Designing an antibody Fv against a Vagococcus DUF1659 protein

The target is a DUF1659 domain-containing protein from Vagococcus, or possibly one domain of it: MQPTFEEKKVQLVYDNLAGEKIQKQAISQLTEEASHEDIVSFAKIIGGLATAEEPLNHILIVESTRHTL

The starting Fv, with its heavy (H:) and light (L:) chains each numbered sequentially: VH: QVQLVQSGAEVKKPGASVKVSCRASGYTDYGGRVSWVRQAPGQGLEWMGWINPFNELTDYSQKLQGRVTMTTDTSTNTVYMELRTLQSDDTAVYYCARPPVGDDDDYYFYGYAVWGQGTTVTVSS VL: DVVMTQSPLSLPVTLGQPASISCRSSQSLVDSDGDTFLNWFQQGPGQSPRRLIYKASTLASGVPDRFSGSGSGTDFTLKISRVEAEDVGVYYCMQTRQARKTFGGGTKVEIK

Structure prediction before any mutation:
């Protein structure tokens, strides 16, 4: 059967240039139509608000689909 | 699964430069530090520095500051390490390495869970 | 930079017997939350390094449980409970507590 979209979210992961542990920020409820390019651009804008010592290090784009047989 | 695939072996003369590539293949996150580590024949591992291809930040070992430049091409998921003014003691295997993918607690500790296959650079007169 | 000192430099071992490798750092590797930023790697002949342990004592995925790590602060130990032929190679500790990472000098494990 066809899989169905369930959710899309992005996790923003911030570095710590002082050597301490990283920080995370999750943003959920992204629409299925949100492109990876747009999500990356959005995340970079949000990451620009962080201090210079905690730059946005990477993001994870997580999409879940439901499979029923 | 993530793999780091490096460019092929290089033979250079003293005074030349070398540029080694490291391409992430397979699914990966967007960003994260890619580190470079070298190993001279019969010697231990030496940390060279890192680049984060997401934000282009870098940090280099003090020993190599001024001779090394790391760059990125985000369109191909590739980072580059260029070492200039080569001398015979720069003969080594050069590795790229990175922390695990995702939000694993393992990533918090900046460990090198994934290593490239290594690139042999030989500097000979 | 944090100096990492390993001992011994060479460790001849007998198959089936235990082995122990020491690593000492010039500064504490423990952060304010009590987490420890010490990794262990194994490098077989002609191969890339392979990570064995992170957080001083946590086994990486796919690493046999005959490997164990211990220690806190500045003194760390890697143990192999029963050495197998595939365990030959050079073992490195590495600190990730500071921004500039540093490796120990290595310990060569050989079957005697």
């Amino acid at each position: 059967m066809q899989p169905t979209f369930e959710e899309k979210k992005v996790q923003l992961v911030y570095d710590n240039l002082a050597g301490e542990k990283i920080q995370k920020q999750a943003i959920s409820q992204l629409t299925e139509e949100a492109s990876h390019e747009d999500i990356v651009s959005f995340a970079k804008i949000i990451g620009g608000l962080a201090t210079a010592e905690e730059p946005l290090n990477h993001i994870l784009i997580v999409e879940s689909t439901r499979h029923t047989l | 699964q993530v793999q780091l695939v490096q460019s092929g072996a290089e033979v250079k003369k003293p005074g030349a430069s070398v540029k080694v590539s490291c391409r992430a293949s397979g699914y990966t996150d967007y960003g994260g530090r890619v580190s470079w580590v070298r190993q001279a024949p019969g010697q231990g591992l030496e940390w060279m520095g890192w680049i984060n291809p997401f934000n282009e930040l870098t940090d280099y070992s003090q020993k190599l500051q001024g001779r090394v430049t790391m760059t990125t091409d985000t369109s191909t998921n590739t980072v580059y390490m260029e070492l200039r003014t080569l001398q015979s003691d720069d003969t080594a295997v050069y590795y790229c390495a990175r922390p695990p993918v995702g939000d694993d607690d393992d990533y918090y500790f900046y460990g090198y869970a994934v290593w490239g296959q290594g690139t042999t650079v030989t500097v000979s007169s | 930079d944090v100096v990492m000192t390993q001992s011994p430099l060479s460790l001849p071992v007998t198959l089936g017997q235990p082995a122990s490798i020491s690593c000492r750092s010039s500064q504490s590797l423990v952060d304010s939350d009590g987490d420890t930023f010490l990794n262990w790697f194994q490098q077989g002949p002609g191969q890339s390094p392979r990570r064995l342990i992170y957080k001083a004592s946590t086994l990486a995925s796919g690493v046999p449980d005959r490997f164990s790590g211990s220690g806190s602060g500045t003194d760390f130990t890697l143990k192999i409970s029963r050495v197998e032929a595939e365990d030959v190679g050079v073992y490195y500790c590495m600190q990730t507590r500071q921004a500039r990472k540093t490796f120990g000098g290595g310990t060569k494990v050989e079957i005697k």

All structures and effects on binding here are presumably sensible estimates from a structure prediction model, and none has been measured.

The first design, H:Y30F, is predicted to impair binding. In the starting Fv, H:Tyr30 of CDR-H1 hydrogen bonds to target His36, nestles against His36, Val40, Ile59 and Ile61, and pairs its backbone with that of Ile59. Phenylalanine keeps the ring but lacks the hydroxyl, so that polar tip may help seat the residue. The variant cannot be placed reliably on the target, which leaves this uncertain.

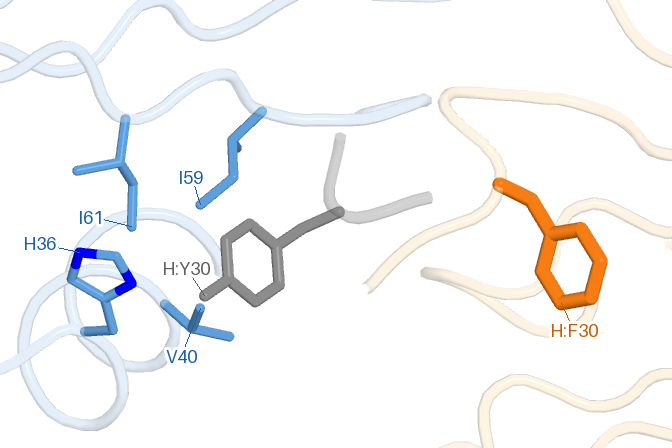
H:Y30F laid onto the starting pose beside target His36, Val40, Ile59 and Ile61, with the old side chain gray, the new one orange and target residues blue. These views use one predicted model apiece and draw its polar contacts as dashes; the text counts only contacts that most of the models share.

H:R33V is expected to be a weaker binder than the starting Fv. H:Arg33, also in CDR-H1, forms a salt bridge with Asp15 in a target loop. Valine has neither the charge nor the reach to do so, a likely reason for the loss, although again no trustworthy pose emerges. The starting Fv remains the current lead.

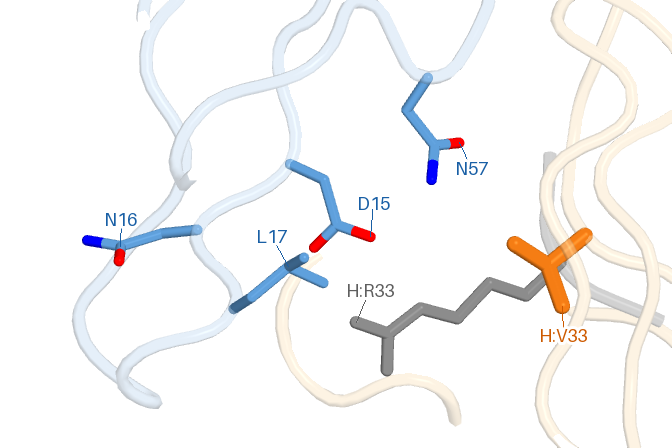
H:R33V near target Asp15, Asn16, Leu17 and Asn57.

The double replacement H:F54M/L:D31E is predicted to strengthen binding and becomes the current lead. In CDR-H2, H:Phe54 rests on target Lys44, Leu56 and Ile59. Methionine keeps these neighbours and adds Asn57 and His58, perhaps because a flexible chain fits between helix and strand more closely than a rigid ring. In CDR-L1, L:Glu31 gives up the aspartate's salt bridge to target Lys21 and lies against Glu20, still facing a like charge, while L:Asp33 stops packing on Lys21. The methionine looks the likelier contributor, but the two replacements are not tested apart.

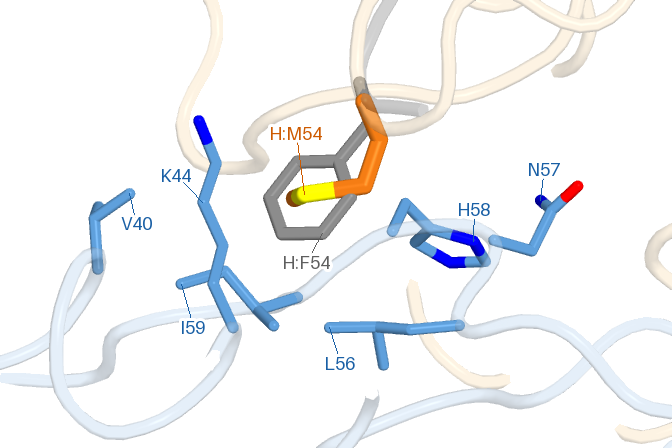
H:F54M among target Val40, Lys44, Leu56, Asn57, His58 and Ile59.

L:T58N is predicted to leave binding about the same. Neither threonine nor asparagine at this CDR-L2 position makes lasting contact with the target. Elsewhere H:Tyr107 loses its packing on target His58, at no evident cost. The current lead is kept.

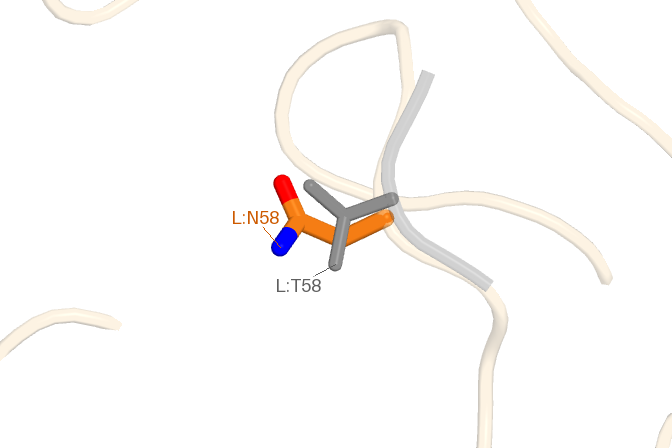
L:T58N, with no target residue near enough to draw.

For H:M54L/H:D103P, the predicted effect is neutral, and the pair is not adopted. H:Leu54 holds on to target Lys44, Leu56 and Asn57 but no longer reaches His58 or Ile59. In CDR-H3, H:Asp103 has a backbone hydrogen bond to target Lys24 and leans on Leu60, whereas proline only grazes Gln11 and Leu60. L:Asp33 regains its packing on Lys21. Either the lost contacts matter little or the changes offset each other.

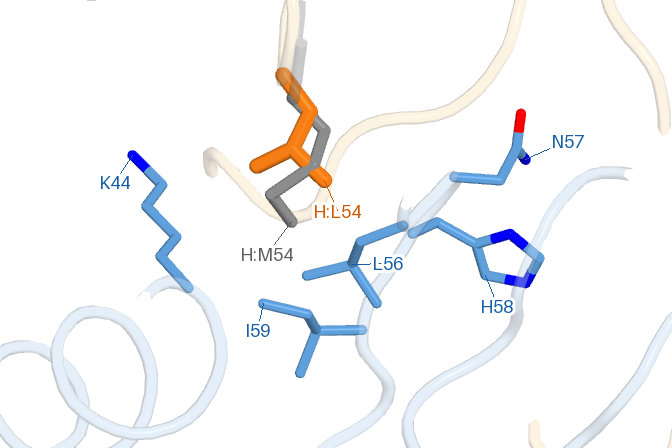
H:M54L beside target Lys44, Leu56, Asn57, His58 and Ile59.

H:G32S/L:F37L underperforms the current lead by a wide margin in silico. Position H:32 keeps its backbone hydrogen bond to target Asn57, and position L:37 in CDR-L1 has no persistent target contact before or after, so the contacts do not explain the drop. Glycine may allow a close approach that serine hinders, or the phenylalanine may support neighbouring loops. Either replacement could be responsible.

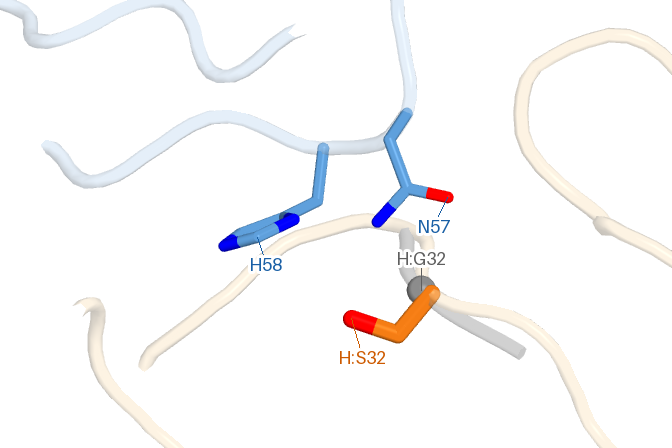
H:G32S next to target Asn57 and His58.

H:Y30W is predicted to weaken binding greatly. Tryptophan meets the same target residues as tyrosine, His36, Val40, Ile59 and Ile61, and retains the backbone pairing with Ile59, but the hydrogen bond to His36 is gone. Like phenylalanine it lacks the hydroxyl, and its larger ring may also fit poorly. Aromatic character alone appears insufficient here.

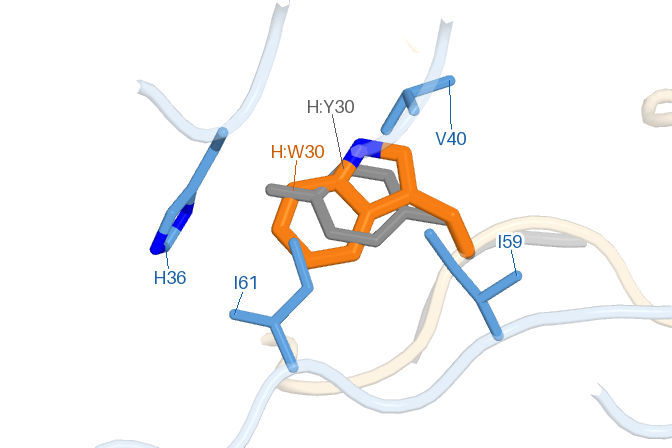
H:Y30W against target His36, Val40, Ile59 and Ile61.

With H:Y112M the predicted effect is positive, and this design becomes the current lead. Neither side chain at this CDR-H3 position engages the target steadily, so the effect is presumably indirect, perhaps through how the loops settle. H:Thr28 gains a backbone pairing with target Ile61, and the framework residue H:Thr74 gains a hydrogen bond to Lys44. Meanwhile H:Tyr30 loses its packing on Ile61 and its hydrogen bond to His36, so that bond cannot be the whole reason tyrosine is preferred.

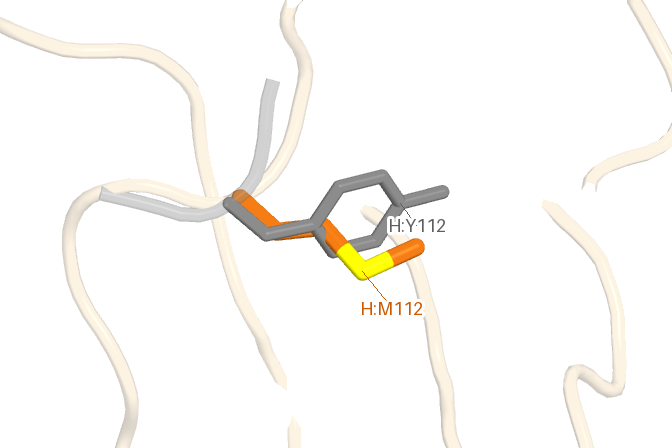
H:Y112M with the previous binder laid onto the new pose and no target residue within drawing range.

H:D29V is predicted to impair binding and is dropped. Aspartate and valine at this CDR-H1 position both pack on target Leu60, and with valine present H:Tyr30 even recovers its contacts with His36 and Ile61. The contacts offer no clear explanation. A hydrophobic partner might seem natural for leucine, but a side chain branched next to the backbone may suit the loop less well.

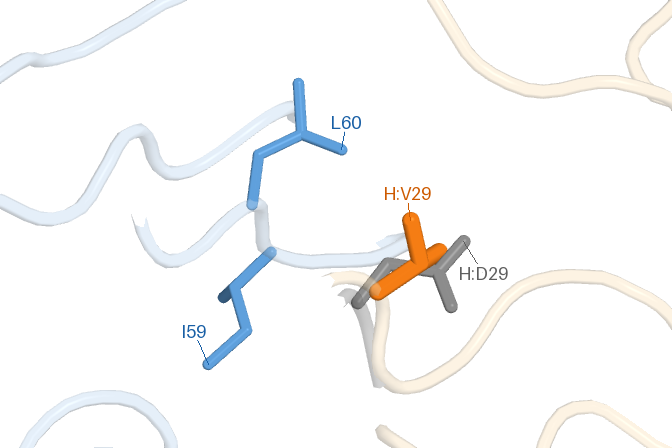
H:D29V near target Ile59 and Leu60.

H:Y30E is expected to be a much weaker binder. In the current lead, the tyrosine lies on target Val40, Lys44 and Ile59. Glutamate keeps Val40, Ile59 and the backbone pairing, but loses Lys44 despite their opposite charges. The pose shifts, breaking the bonds from H:Thr28 to Ile61 and from H:Thr74 to Lys44. New contacts, H:Tyr108 and L:Asp33 with target Lys21 and H:Tyr110 with Asp15, do not compensate. A carboxylate is probably costly on this greasy patch, and the replacements tried here together suggest that tyrosine's size, ring and polar tip suit it as a combination.

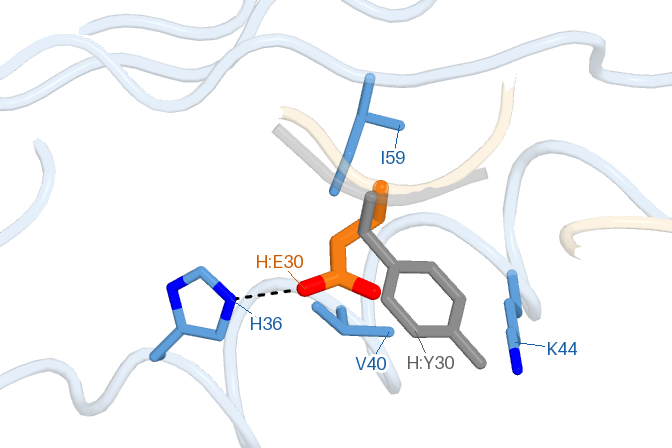
H:Y30E beside target His36, Val40, Lys44 and Ile59.

H:V101Y performs on a par with the current lead in silico and is not carried forward. This CDR-H3 position has no stable contact with the target as either valine or tyrosine. The larger ring seems to be accommodated without finding a partner.

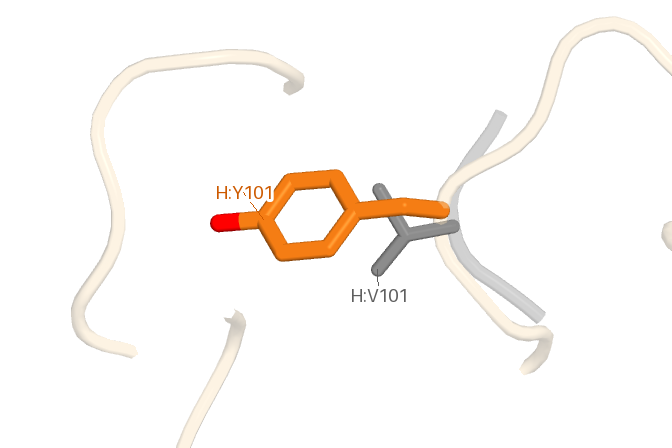
H:V101Y, with no target residue close enough to show.

The predicted effect of H:E56G is strongly negative. Neither residue at this CDR-H2 position holds a contact with the target, and the changes elsewhere are gains: H:Tyr30 bonds to target His36 and packs on Ile61, and H:Asn55 packs on Pro55. These do not account for the result. Glycine may loosen the loop that presents H:Asn52, H:Met54 and H:Asn55.

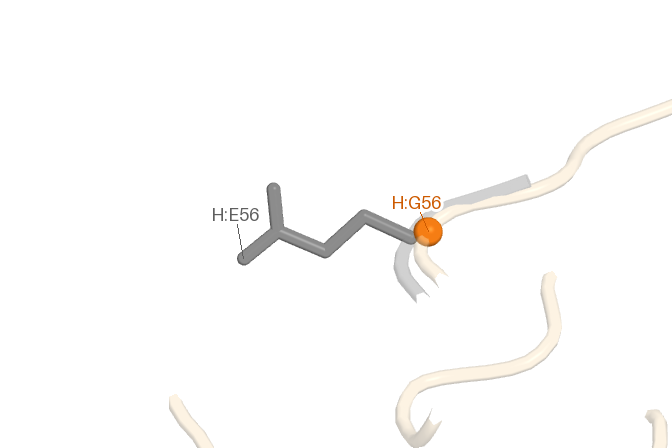
H:E56G, with no target residue in range.

L:T58N, now made on the current lead containing H:Met112, again brings no appreciable change in predicted binding. The position stays out of contact with the target. H:Tyr27 picks up packing on target His36 and H:Asn55 on Pro55, without evident benefit, and the threonine is retained.

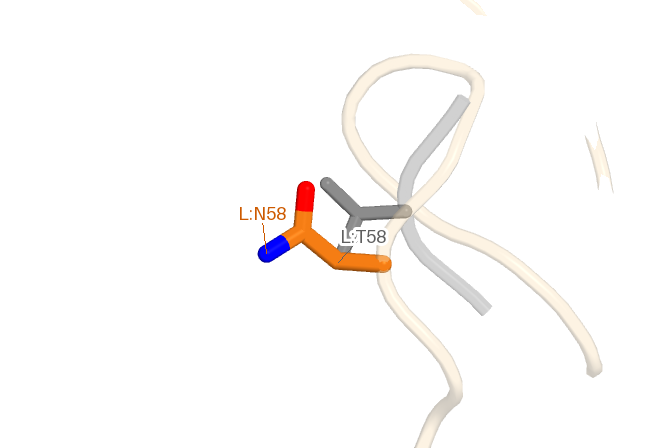
L:T58N in the H:Met112 background, with no target residue near enough to draw.

H:N52D is predicted to impair binding severely. H:Asn52 in CDR-H2 hydrogen bonds to both the backbone and the side chain of target Asn57. Aspartate has almost the same shape but cannot donate a hydrogen bond from its side chain. It keeps only the side-chain bond and brings a negative charge close to target Asp15. Both changes plausibly contribute, and renewed contacts of H:Tyr30 with His36 and Ile61 do not rescue the design.

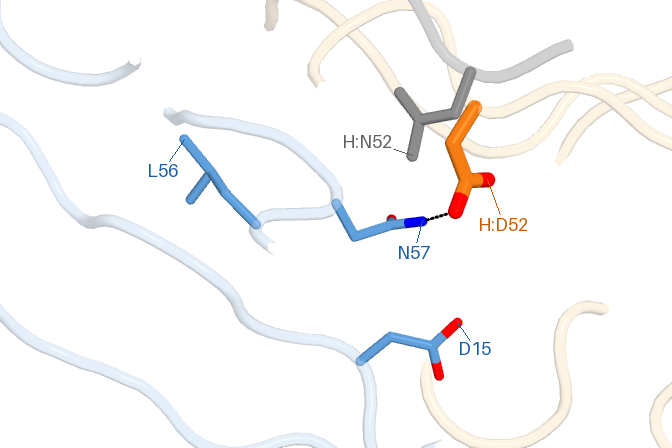
H:N52D near target Asp15, Leu56 and Asn57.

H:N52S also falls far below the current lead in silico. The shorter serine only brushes target Leu56 and Asn57 and makes neither hydrogen bond, while H:Tyr30 again regains His36 and Ile61. Since serine is uncharged, repulsion cannot explain both results at this position. The common loss is the bond to the Asn57 backbone, which suggests a need for the amide's reach and donor group.

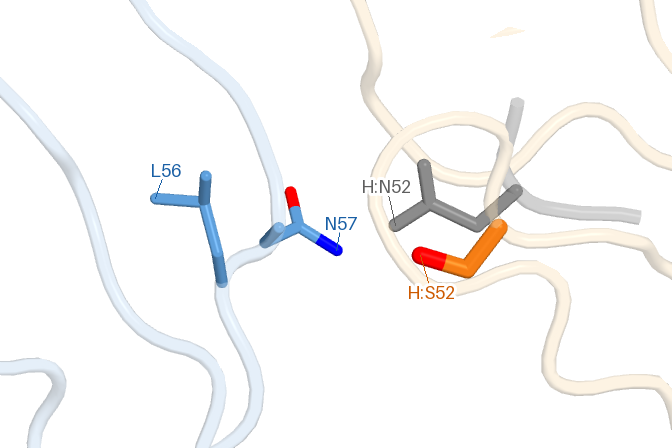
H:N52S beside target Leu56 and Asn57.

H:Y107D is predicted to improve binding and takes over as the current lead. H:Tyr107 in CDR-H3 packs on target His58, whereas the aspartate makes no lasting contact. Its neighbours gain instead: H:Asp105 settles against target Ile22, and H:Phe109 against Val13 and Asn57. Removing the bulky ring may let the loop lie more favorably on the target's strands.

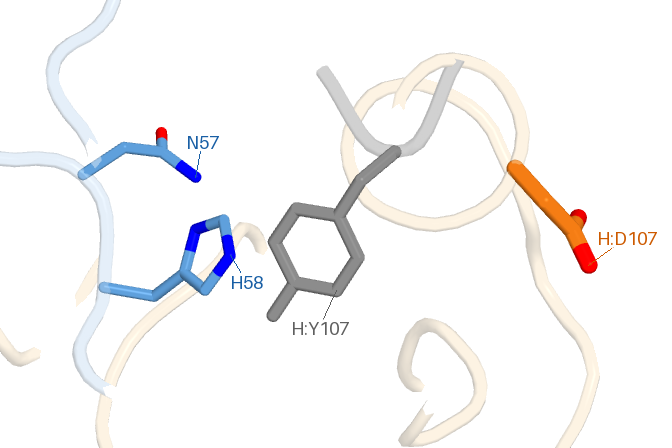
H:Y107D near target Asn57 and His58.

For H:N55M the predicted effect is negative. H:Asn55 in CDR-H2 packs on target Pro55 and hydrogen bonds to the backbone of Leu56. Methionine cannot supply that bond and rests on Gly47 and Leu56 instead. The pose moves, and H:Asn52 loses its bonds to Asn57, as does H:Thr28 its pairing with Ile61. H:Asp29 gains target His58 and H:Tyr30 regains His36 and Ile61, but this seems a poor exchange for the hydrogen bonds along the strand.

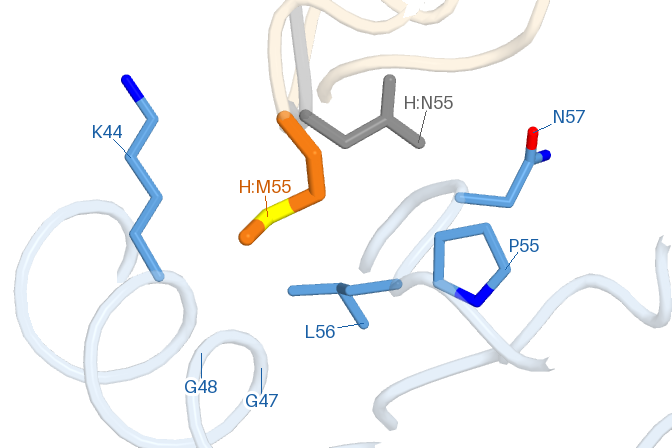
H:N55M among target Lys44, Gly47, Gly48, Pro55, Leu56 and Asn57.

L:S32G is expected to bind about as well as the current lead and is not adopted. The CDR-L1 serine makes only glancing contact with target Glu20, and glycine makes no steady contact, so there is apparently little to lose.

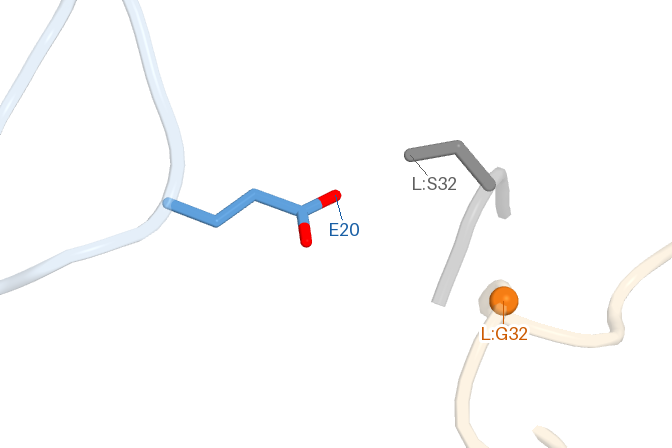
L:S32G near target Glu20.

The best design overall carries H:F54M/H:Y107D/H:Y112M/L:D31E. It is predicted to bind far better than the starting Fv, with a confidently modelled interface.

Its sequence is: VH: QVQLVQSGAEVKKPGASVKVSCRASGYTDYGGRVSWVRQAPGQGLEWMGWINPMNELTDYSQKLQGRVTMTTDTSTNTVYMELRTLQSDDTAVYYCARPPVGDDDDDYFYGMAVWGQGTTVTVSS VL: DVVMTQSPLSLPVTLGQPASISCRSSQSLVESDGDTFLNWFQQGPGQSPRRLIYKASTLASGVPDRFSGSGSGTDFTLKISRVEAEDVGVYYCMQTRQARKTFGGGTKVEIK

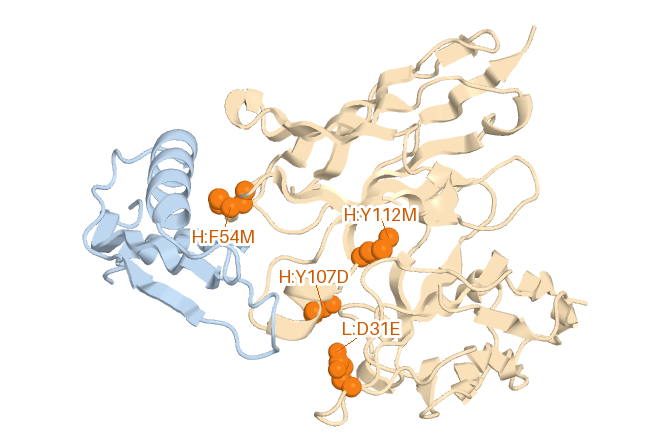
The final complex, with the target pale blue, the binder pale orange and side chains that differ from the start shown as orange spheres.

The predictions favor a binder that follows the target strand from Asn57 to Ile61 and covers the adjacent helix face at His36, Val40 and Lys44, mainly with its heavy chain. H:Thr28, H:Tyr30 and H:Gly32 pair their backbones with target Ile61, Ile59 and Asn57. Tyrosine is preferred at H:30 over phenylalanine, tryptophan and glutamate, and aspartate at H:29 over valine. Asparagines at H:52 and H:55 supply hydrogen bonds to the target backbone, and arginine at H:33 complements Asp15. A flexible hydrophobic side chain appears to suit H:54, though methionine and leucine were each tested only alongside another replacement.

In CDR-H3, the predictions favor aspartate at H:107 and methionine at H:112, probably for how they position other residues. In the final model, H:Phe109 covers target Val13, Asp15, Ile22, Asn57 and His58, H:Tyr108 packs on His58, and H:Asp105 forms a salt bridge with Lys24, although none of these was varied. The light chain is peripheral, with L:Glu31 and L:Asp33 still near the like charge of target Glu20.

The models argue against putting a negative charge at H:30 or H:52, removing the CDR-H2 amides or the H:33 arginine, placing glycine at H:56, and combining serine at H:32 with leucine at L:37. Residues that make no contact can still matter greatly, and extra contacts seem worth little if the hydrogen bonds along the target strand are given up to get them.